Q: The target is a 4'-phosphopantetheinyl transferase superfamily protein from Eubacteriales: MRVFIMSADDVKEKHIDICKKYFPHRYEKSLSFHSENDAKLCIAASYLIYTFAKAEEKDIYFLRNNKPYIKNSPVFFNVSHSKKYAVIAVAPSEVGVDIEKAEEKNLVCARRVFLENERKWINNETSKFSVLWTLKESVMKALGEGFALAPKDFDVMPFLDNKSITVGDTELWAYTAVYDGYSVSLCLSNEPKNKFEGIEIVRIK

The starting design is a 71-residue minibinder: SITREELKEAVRRFIDSESFRSARDAEEATDRLLRQLGVSDEGSFWFEVFKHLFRVMEEGSADPLNLFDVF

Here is the predicted structure of the unmutated complex.
Amino acid sequence: MRVFIMSADDVKEKHIDICKKYFPHRYEKSLSFHSENDAKLCIAASYLIYTFAKAEEKDIYFLRNNKPYIKNSPVFFNVSHSKKYAVIAVAPSEVGVDIEKAEEKNLVCARRVFLENERKWINNETSKFSVLWTLKESVMKALGEGFALAPKDFDVMPFLDNKSITVGDTELWAYTAVYDGYSVSLCLSNEPKNKFEGIEIVRIK
Amino acid sequence: SITREELKEAVRRFIDSESFRSARDAEEATDRLLRQLGVSDEGSFWFEVFKHLFRVMEEGSADPLNLFDVF
């Protein structure tokens, strides 16, 4: 299972050219950002979609809650960005990916986001918070339910023991890796054949 | 219920408001916005808004792209 990661710092003219040619509205959007880092993340995400999902902007449509899909393709994908990184995952079925930098400031949210058993496991540890949060986000993004599904509606602790969870009628598997102080979680809607190998983070330049 | 576009617009207006400027931190700012919108604390609304307001306070950016754009 692989997740592809790209730093905003590695965005160069070749990535900008791909975005401009194949994602023209996203390119125009990138020019509107105040933050150069945000502009580069928009370009990086577009490049990752082009390269790994094999899609252009014109091939992409949106269903409920602005989750993107590819017309006439068996490929599902999901993207996320945090601070300096953008990530993509691709799969033959619904998939969610989330990346978050482990920051102590985020601990203030723990009571609002996590179940009591989840908070006990976190134990006010910043890295543990980001692991469980990215697991929650990857599940919500895989399902594409948006605001209809709250983080407290399901328990992600089974994932830590390589067990699936069921949300509604959907069985899900999720995995976390740490990269450069970021937690990266991947949620799949089909049981992976190599589930005990975890996810591999592949850096793209 | 509030739509994704309505929430984006509400966040954009809130960032320019006195209520945002006077908030002590992103948690308080988020509570104020959701209260103003009449949205109950459902977690998913709260944390999505919190992440955006937290970023604005740290970086000074008000762009709604980062709240709802995964693409």
């Amino acid at each position: 299972m692989r997740v592809f990661i790209m730093s905003a710092d590695d965005v160069k003219e070749k990535h900008i050219d791909i975005c401009k040619k194949y994602f023209p509205h996203r390119y125009e959007k990138s020019l509107s950002f105040h933050s150069e880092n945000d502009a580069k993340l928009c370009i990086a995400a577009s490049y990752l979609i082009y390269t790994f999902a094999k899609a252009e902007e014109k091939d992409i449509y949106f269903l409920r809650n602005n989750k993107p899909y590819i017309k006439n393709s068996p490929v599902f994908f999901n993207v996320s960005h945090s601070k300096k990184y953008a990530v993509i995952a691709v799969a033959p079925s619904e998939v969610g990916v989330d990346i978050e930098k482990a920051e102590e400031k985020n601990l203030v949210c723990a009571r609002r986001v996590f179940l009591e058993n989840e908070r006990k496991w976190i134990n006010n540890e910043t890295s543990k918070f980001s692991v469980l949060w990215t697991l929650k986000e990857s599940v919500m993004k895989a399902l594409g339910e948006g605001f209809a599904l709250a983080p407290k509606d399901f328990d992600v602790m089974p994932f830590l023991d390589n067990k699936s969870i069921t949300v509604g009628d959907t069985e899900l598997w999720a995995y976390t890796a740490v990269y450069d102080g970021y937690s990266v979680s991947l949620c799949l809607s089909n049981e992976p054949k190599n589930k005990f190998e975890g996810i591999e983070i592949v850096r793209i330049k | 219920s509030i739509t994704r576009e309505e929430l984006k617009e509400a966040v954009r207006r809130f960032i320019d408001s006195e209520s945002f400027r006077s908030a002590r931190d992103a948690e308080e700012a988020t509570d104020r916005l959701l209260r103003q919108l009449g949205v109950s604390d459902e977690g998913s609304f709260w944390f999505e808004v919190f992440k955006h307001l937290f970023r604005v306070m740290e970086e000074g950016s008000a762009d709604p792209l980062n709240l709802f754009d995964v693409f």

How does it sit on the target?

A: The binder's fourth helix lays W46, F47, F50 and F54 against a patch formed by target K105, V108, C109, R112, V113 and W133. Binder E27, D31 and D41 form salt bridges with target R112. At the end of the binder's tail, F71 tucks among target F23, R26, I49, I60, F62 and P68. All structures and binding effects here are predictions, with no binder made or assayed.

Q: Each step alters the parent sequence, meaning the best design so far. What does the substitution E42W do?

A: E42, in a binder loop, has no steady target contact. The variant ranks about level with the parent sequence and is not kept. The tryptophan rests on target A150, apparently to little benefit.

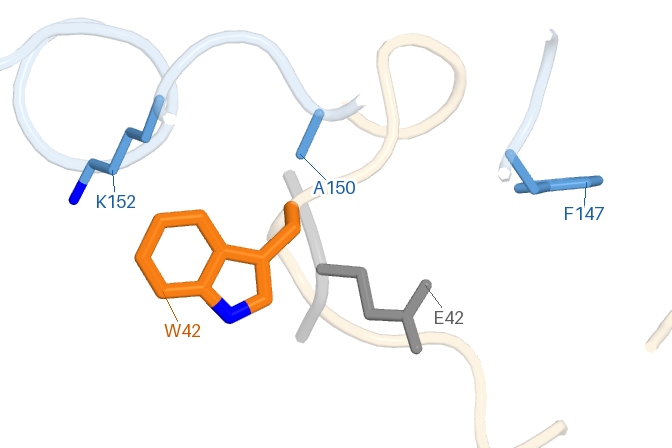
E42W near target F147, A150 and K152, with the old side chain gray, the new one orange and target residues blue. These views use one predicted model apiece and draw its polar contacts as dashes; the text goes by what most predictions agree on, which may be fewer bonds.

Q: What about S44P, W46Y, D69N and F71P together?

A: Binder S44 grazes the target loop around F147, W46 lies on target C109 and R112, D69 pairs with target K29, and F71 fills its pocket. This combination ranks far lower, and the model cannot place it reliably. Losing the F71 ring is a plausible cause, but no substitution is isolated.

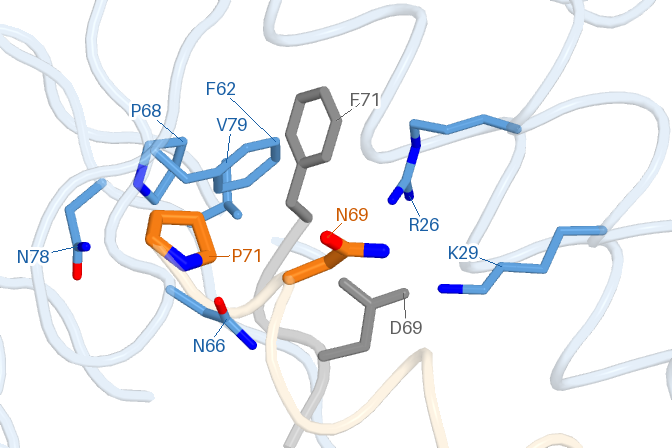
F71P and D69N laid onto the parent's pose, near target R26, K29, F62 and P68.

Q: And F47M alone?

A: Binder F47 sits against target C109, V113 and W133. Methionine is predicted to impair binding severely, leaving no dependable pose. It is also hydrophobic, so the patch may prefer a rigid shape to a flexible chain.

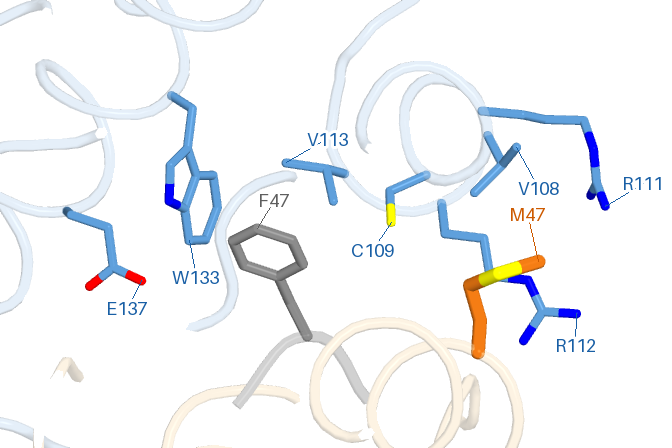
F47M overlaid on the parent's pose, beside target C109, V113 and W133.

Q: How does E27I fare?

A: E27, on the binder's third helix, forms a salt bridge with target R112. By the model, the variant is far less likely to bind. Its placement is uncertain, perhaps because isoleucine cannot complement this positively charged surface.

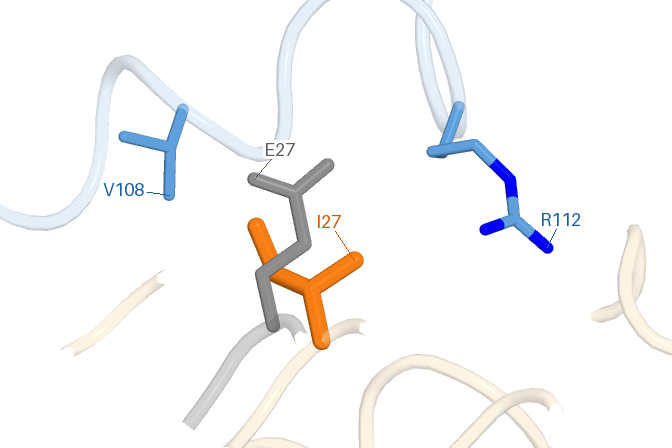
E27I with target V108 and R112.

Q: What happens with F45I, W46Q, K51H and V70Q?

A: Binder F45 touches target F147, W46 meets target C109 and R112, K51 pairs with target E100 and E137, and V70 leans on target K141. The variant ranks lower. No trustworthy pose emerges, though lost aromatic packing and weakened charge pairing could both contribute.

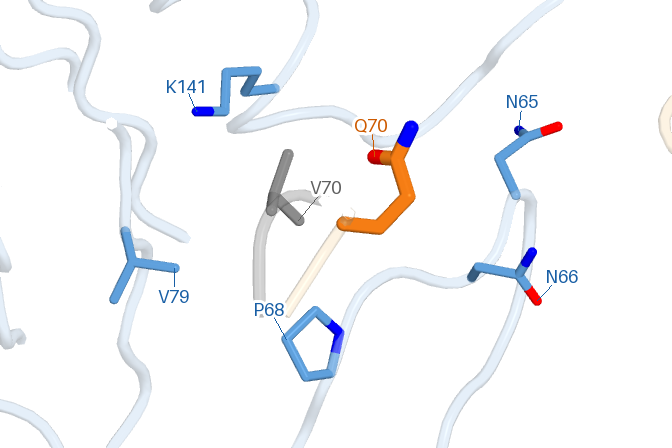
V70Q near target N65, N66, V79 and K141.

Q: What of D31E, E42L, F50M and F54D?

A: Binder D31 pairs with target R112, while E42 has no regular partner. Binder F50 covers target V108 and C109, and F54 lies along target K105. The set is predicted to impair binding greatly, and its position is unresolved. Stripping two rings from the fourth helix may be responsible, though the effects cannot be separated.

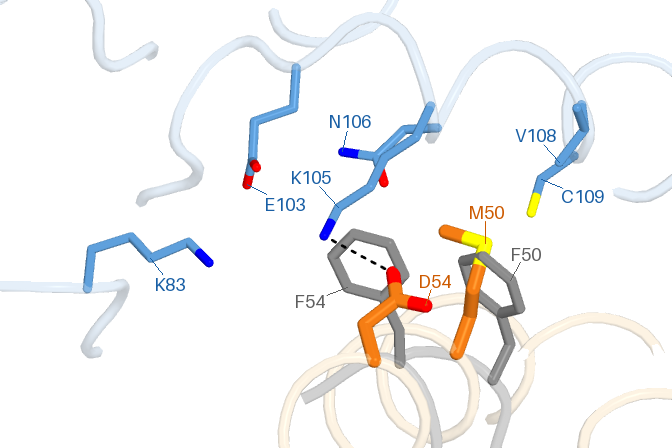
F54D and F50M beside target K105, V108 and C109.

Q: What do E48H and V70D do?

A: Binder E48, on the fourth helix, sits close to another acid, target E137, and V70 touches target K141. The modelled interface improves, and this becomes the parent sequence. H48 hydrogen-bonds to target E137, whereas D70 only brushes target K29. Binder N66 gains contact with target F33, and binder D69 loses its bridge to target K29. Trading repulsion for a hydrogen bond seems the likeliest explanation, although neither substitution appears alone.

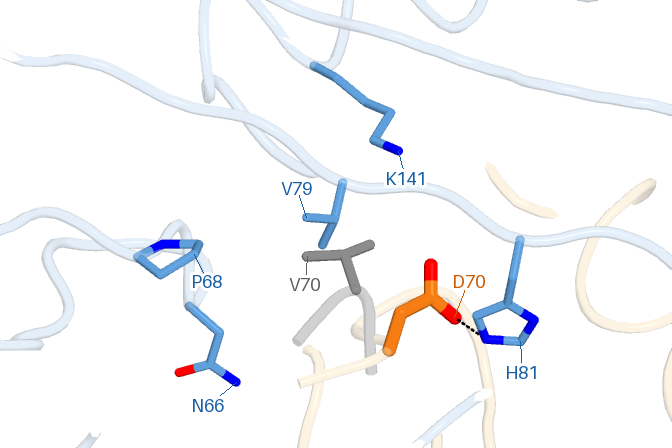
V70D among target N66, V79, H81 and K141.

Q: What about W46Y by itself?

A: Binder W46 rests against target C109 and R112. The variant ranks far higher and is carried forward. Tyrosine keeps both contacts and adds a hydrogen bond to target R112, while binder F50 gains target K105. The site seems to suit a smaller ring with a hydroxyl, a benefit hidden in the earlier combination.

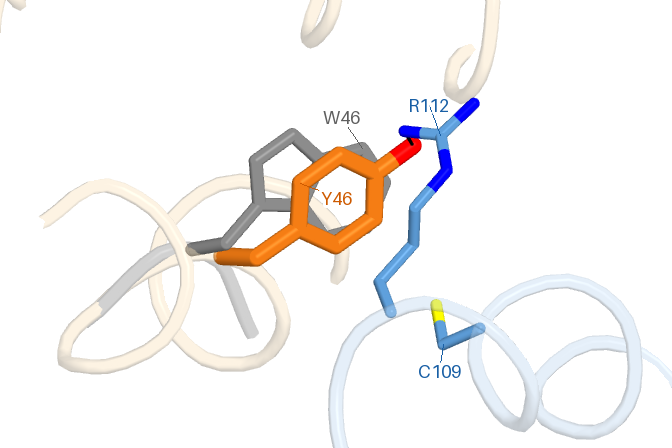
W46Y with target C109 and R112.

Q: How do R4D, F47V, N66Y and F71S compare?

A: In this parent sequence, R4 on the first helix touches target F147, and F47 is surrounded by target E100, N106, C109, F129 and W133. Binder N66 meets target F33 and D38, and F71 occupies its pocket. The modelled interface deteriorates. D4 hydrogen-bonds to target N66, V47 contacts target C109, V113 and W133, and Y66 lies on target D38 and H81, but S71 scarcely reaches the pocket walls. Shrinking both phenylalanines may outweigh the new contacts.

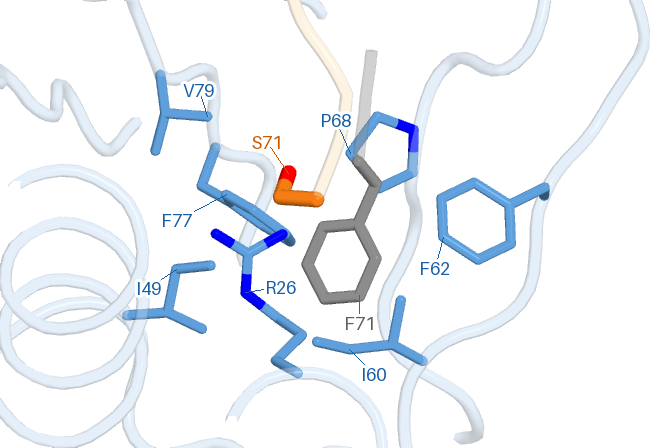
F71S amid target R26, I49, I60, F62 and P68.

Q: And S44P with D70G?

A: Binder S44 now lies against target F147 and hydrogen-bonds to its backbone, while D70 skims target K29, N65 and N66. The pair makes binding much less likely, by the model, and yields no reliable pose. Proline restricts a backbone and glycine loosens it, so altered loop shapes might matter, but the contacts do not settle the cause.

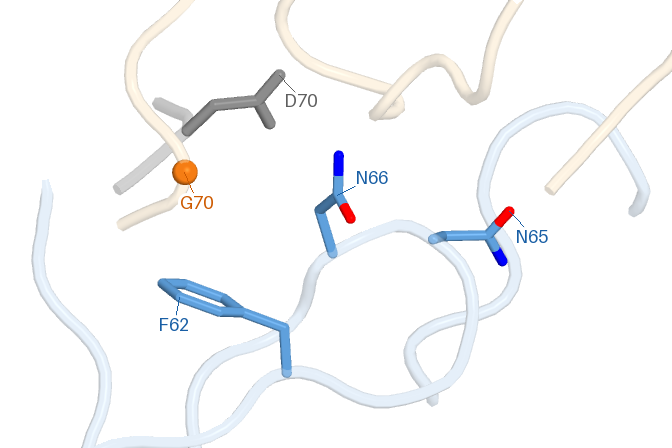
D70G near target F62, N65 and N66.

Q: What does S1M do?

A: The binder's first residue has no lasting contact with the target. Predicted binding is essentially unchanged, so the parent sequence stays. Methionine reaches target F147 and A148, but packing from a chain end may be too loose to matter.

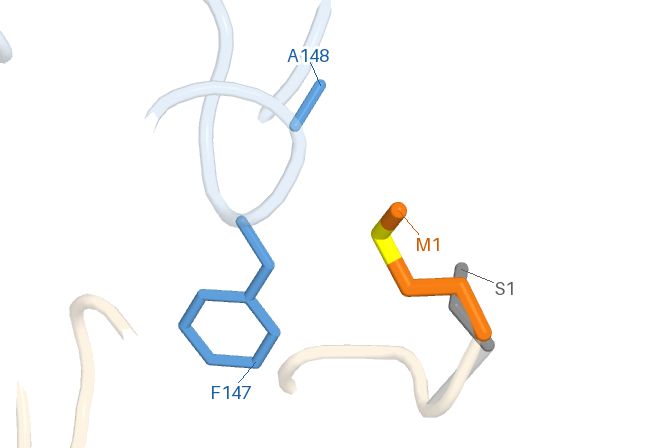
S1M beside target F147 and A148.

Q: Suppose S1M comes with D41L, S44P and D69N?

A: Binder S1 and loop residue D41 have no steady partners here, and S44 bonds to the backbone of target F147. Binder D69 hydrogen-bonds to target S80 and pairs with target K141, but lies near the acidic target D98. The set is predicted to improve binding, and all four enter the parent sequence.

M1 meets target F147, L41 lies along target R112, and P44 touches target A150. N69 makes backbone hydrogen bonds with target S80 and H81, and binder D70 adds another to H81. Meanwhile, target R112 loses its bridge to binder E27 and its hydrogen bond to Y46, and ends up near the like charge of binder R35. Binder L7 also leaves target F147.

Removing a charge near target D98 may let the tail settle, but the credit cannot be assigned. S44P and D69N both appeared in far lower-ranked variants, so context seems to matter.

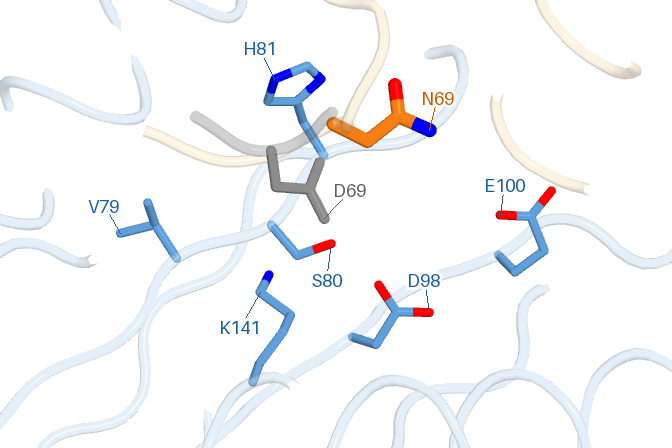
D69N with target S80, H81, D98 and K141.

Q: What comes of S61Y?

A: S61 lies in a binder loop without a consistent target partner. The ranking hardly moves, and serine stays. Tyrosine touches target H34, probably too peripheral a contact to count.

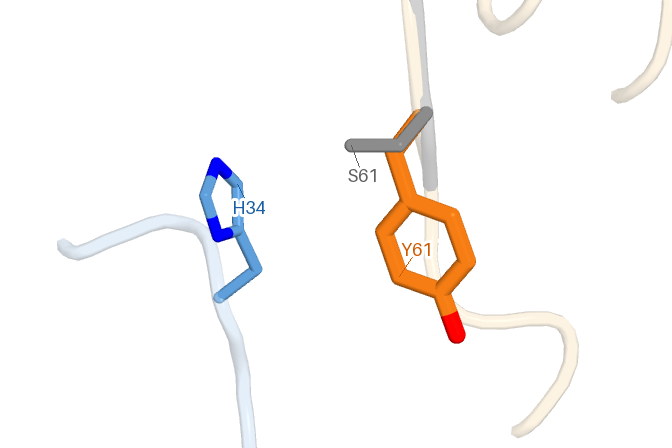
S61Y beside target H34.

Q: How about E27F, R35P, F47H and N69S?

A: Binder E27 now pairs with target R111, R35 is near target R112, F47 fills the patch around target C109 and W133, and N69 holds target S80 and H81. This step ranks far lower, with no convincing placement. A lost salt bridge, a proline within the third helix and a more polar ring at position 47 are all possible causes.

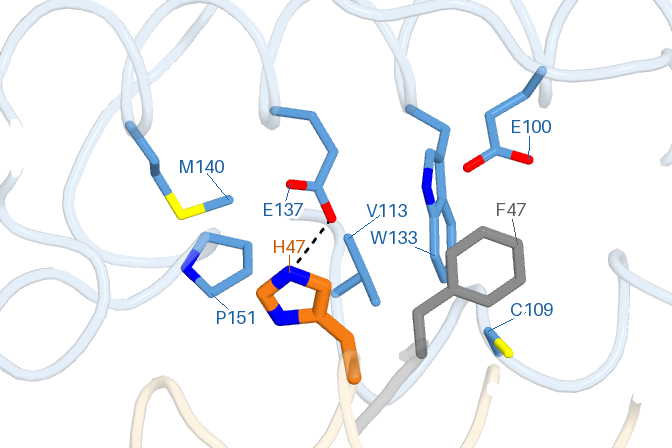
F47H among target E100, C109, V113 and W133.

Q: And D31W?

A: D31, on the binder's third helix, forms a salt bridge with target R112. The modelled interface deteriorates sharply. Tryptophan makes only glancing contact with that arginine, binder F47 loses target E100, and binder N69 loses its bond to target S80. Bulk apparently cannot replace the charge pair.

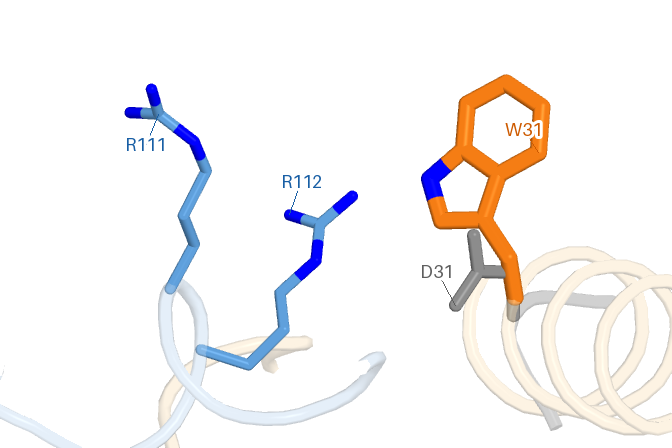
D31W near target R111 and R112.

Q: What does F71W change?

A: Binder F71 nestles among target R26, I49, I60, F62 and P68, with backbone hydrogen bonds to target R26 and K29. By the model, the variant is about as likely to bind, and phenylalanine is retained. Tryptophan makes the same contacts, suggesting that the pocket accepts either large aromatic.

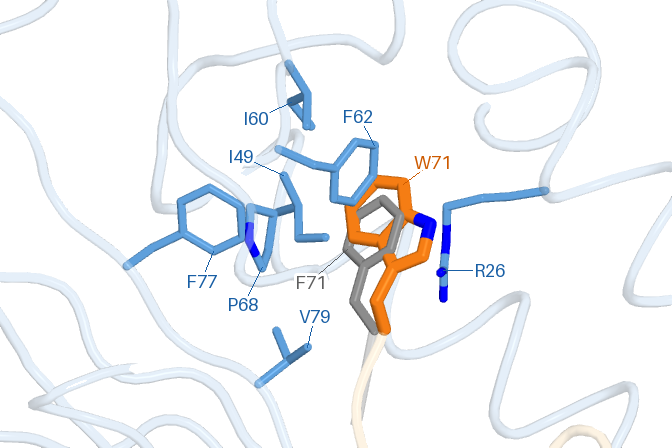
F71W amid target R26, I49, I60, F62 and P68.

Q: What about R55K with D70G?

A: R55, on the binder's fourth helix, pairs with target D38, and the backbone of D70 bonds to target H81. The variant ranks about the same and is not adopted. Lysine preserves the salt bridge, while G70 lightly touches target V79, H81 and K141. Either positive side chain seems adequate at 55, and the aspartate at 70 looks dispensable in this setting.

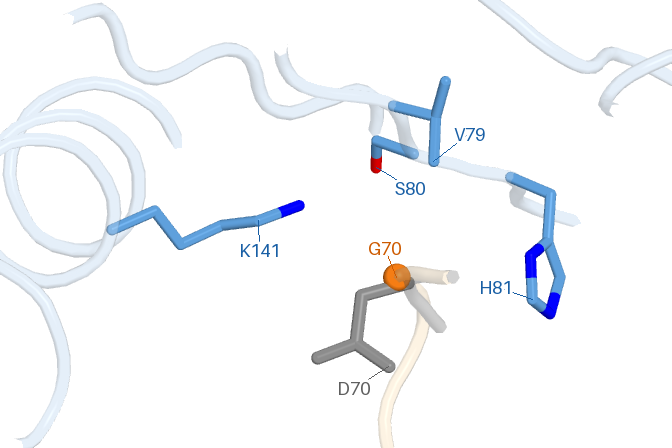
D70G beside target V79, S80, H81 and K141.

Q: Which design ranks highest overall?

A: The one carrying S1M, D41L, S44P, W46Y, E48H, D69N and V70D. It ranks far higher than the start, and its interface is predicted with confidence: MITREELKEAVRRFIDSESFRSARDAEEATDRLLRQLGVSLEGPFYFHVFKHLFRVMEEGSADPLNLFNDF

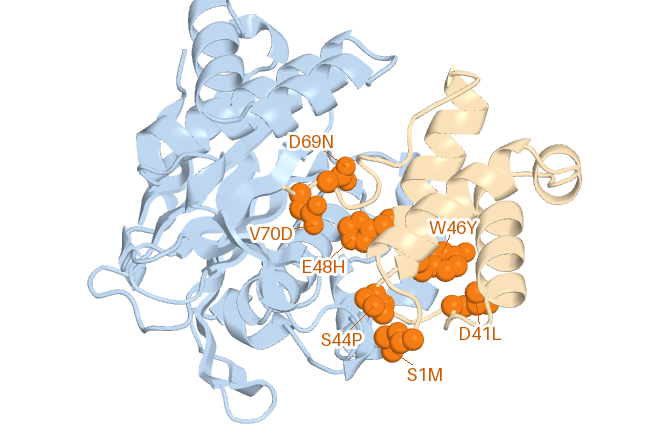
The whole final complex, with the target pale blue, the binder pale orange and side chains that differ from the start as orange spheres.

Q: What does this target want from a binder?

A: The predictions favor an aromatic helix face against the region around target C109, with tyrosine at binder position 46 and phenylalanine at 47. Binder F50 and F54 extend that face, although they were only changed in a group. A large aromatic at binder position 71, phenylalanine or tryptophan, suits the pocket around target F62.

Around these anchors, they favor matched charges: acids at binder positions 27 and 31 for target R111 and R112, and positive side chains at 51 and 55 for target E100 and D38. On evidence from combined substitutions, histidine at binder position 48 and asparagine at 69 suit the surroundings of target E137 and D98 better than acids do.

They argue against shrinking the phenylalanine anchors, putting methionine at 47, or making 27 or 31 hydrophobic. Extra bulk at binder position 1, 42 or 61 adds contacts but, alone, no predicted gain in binding.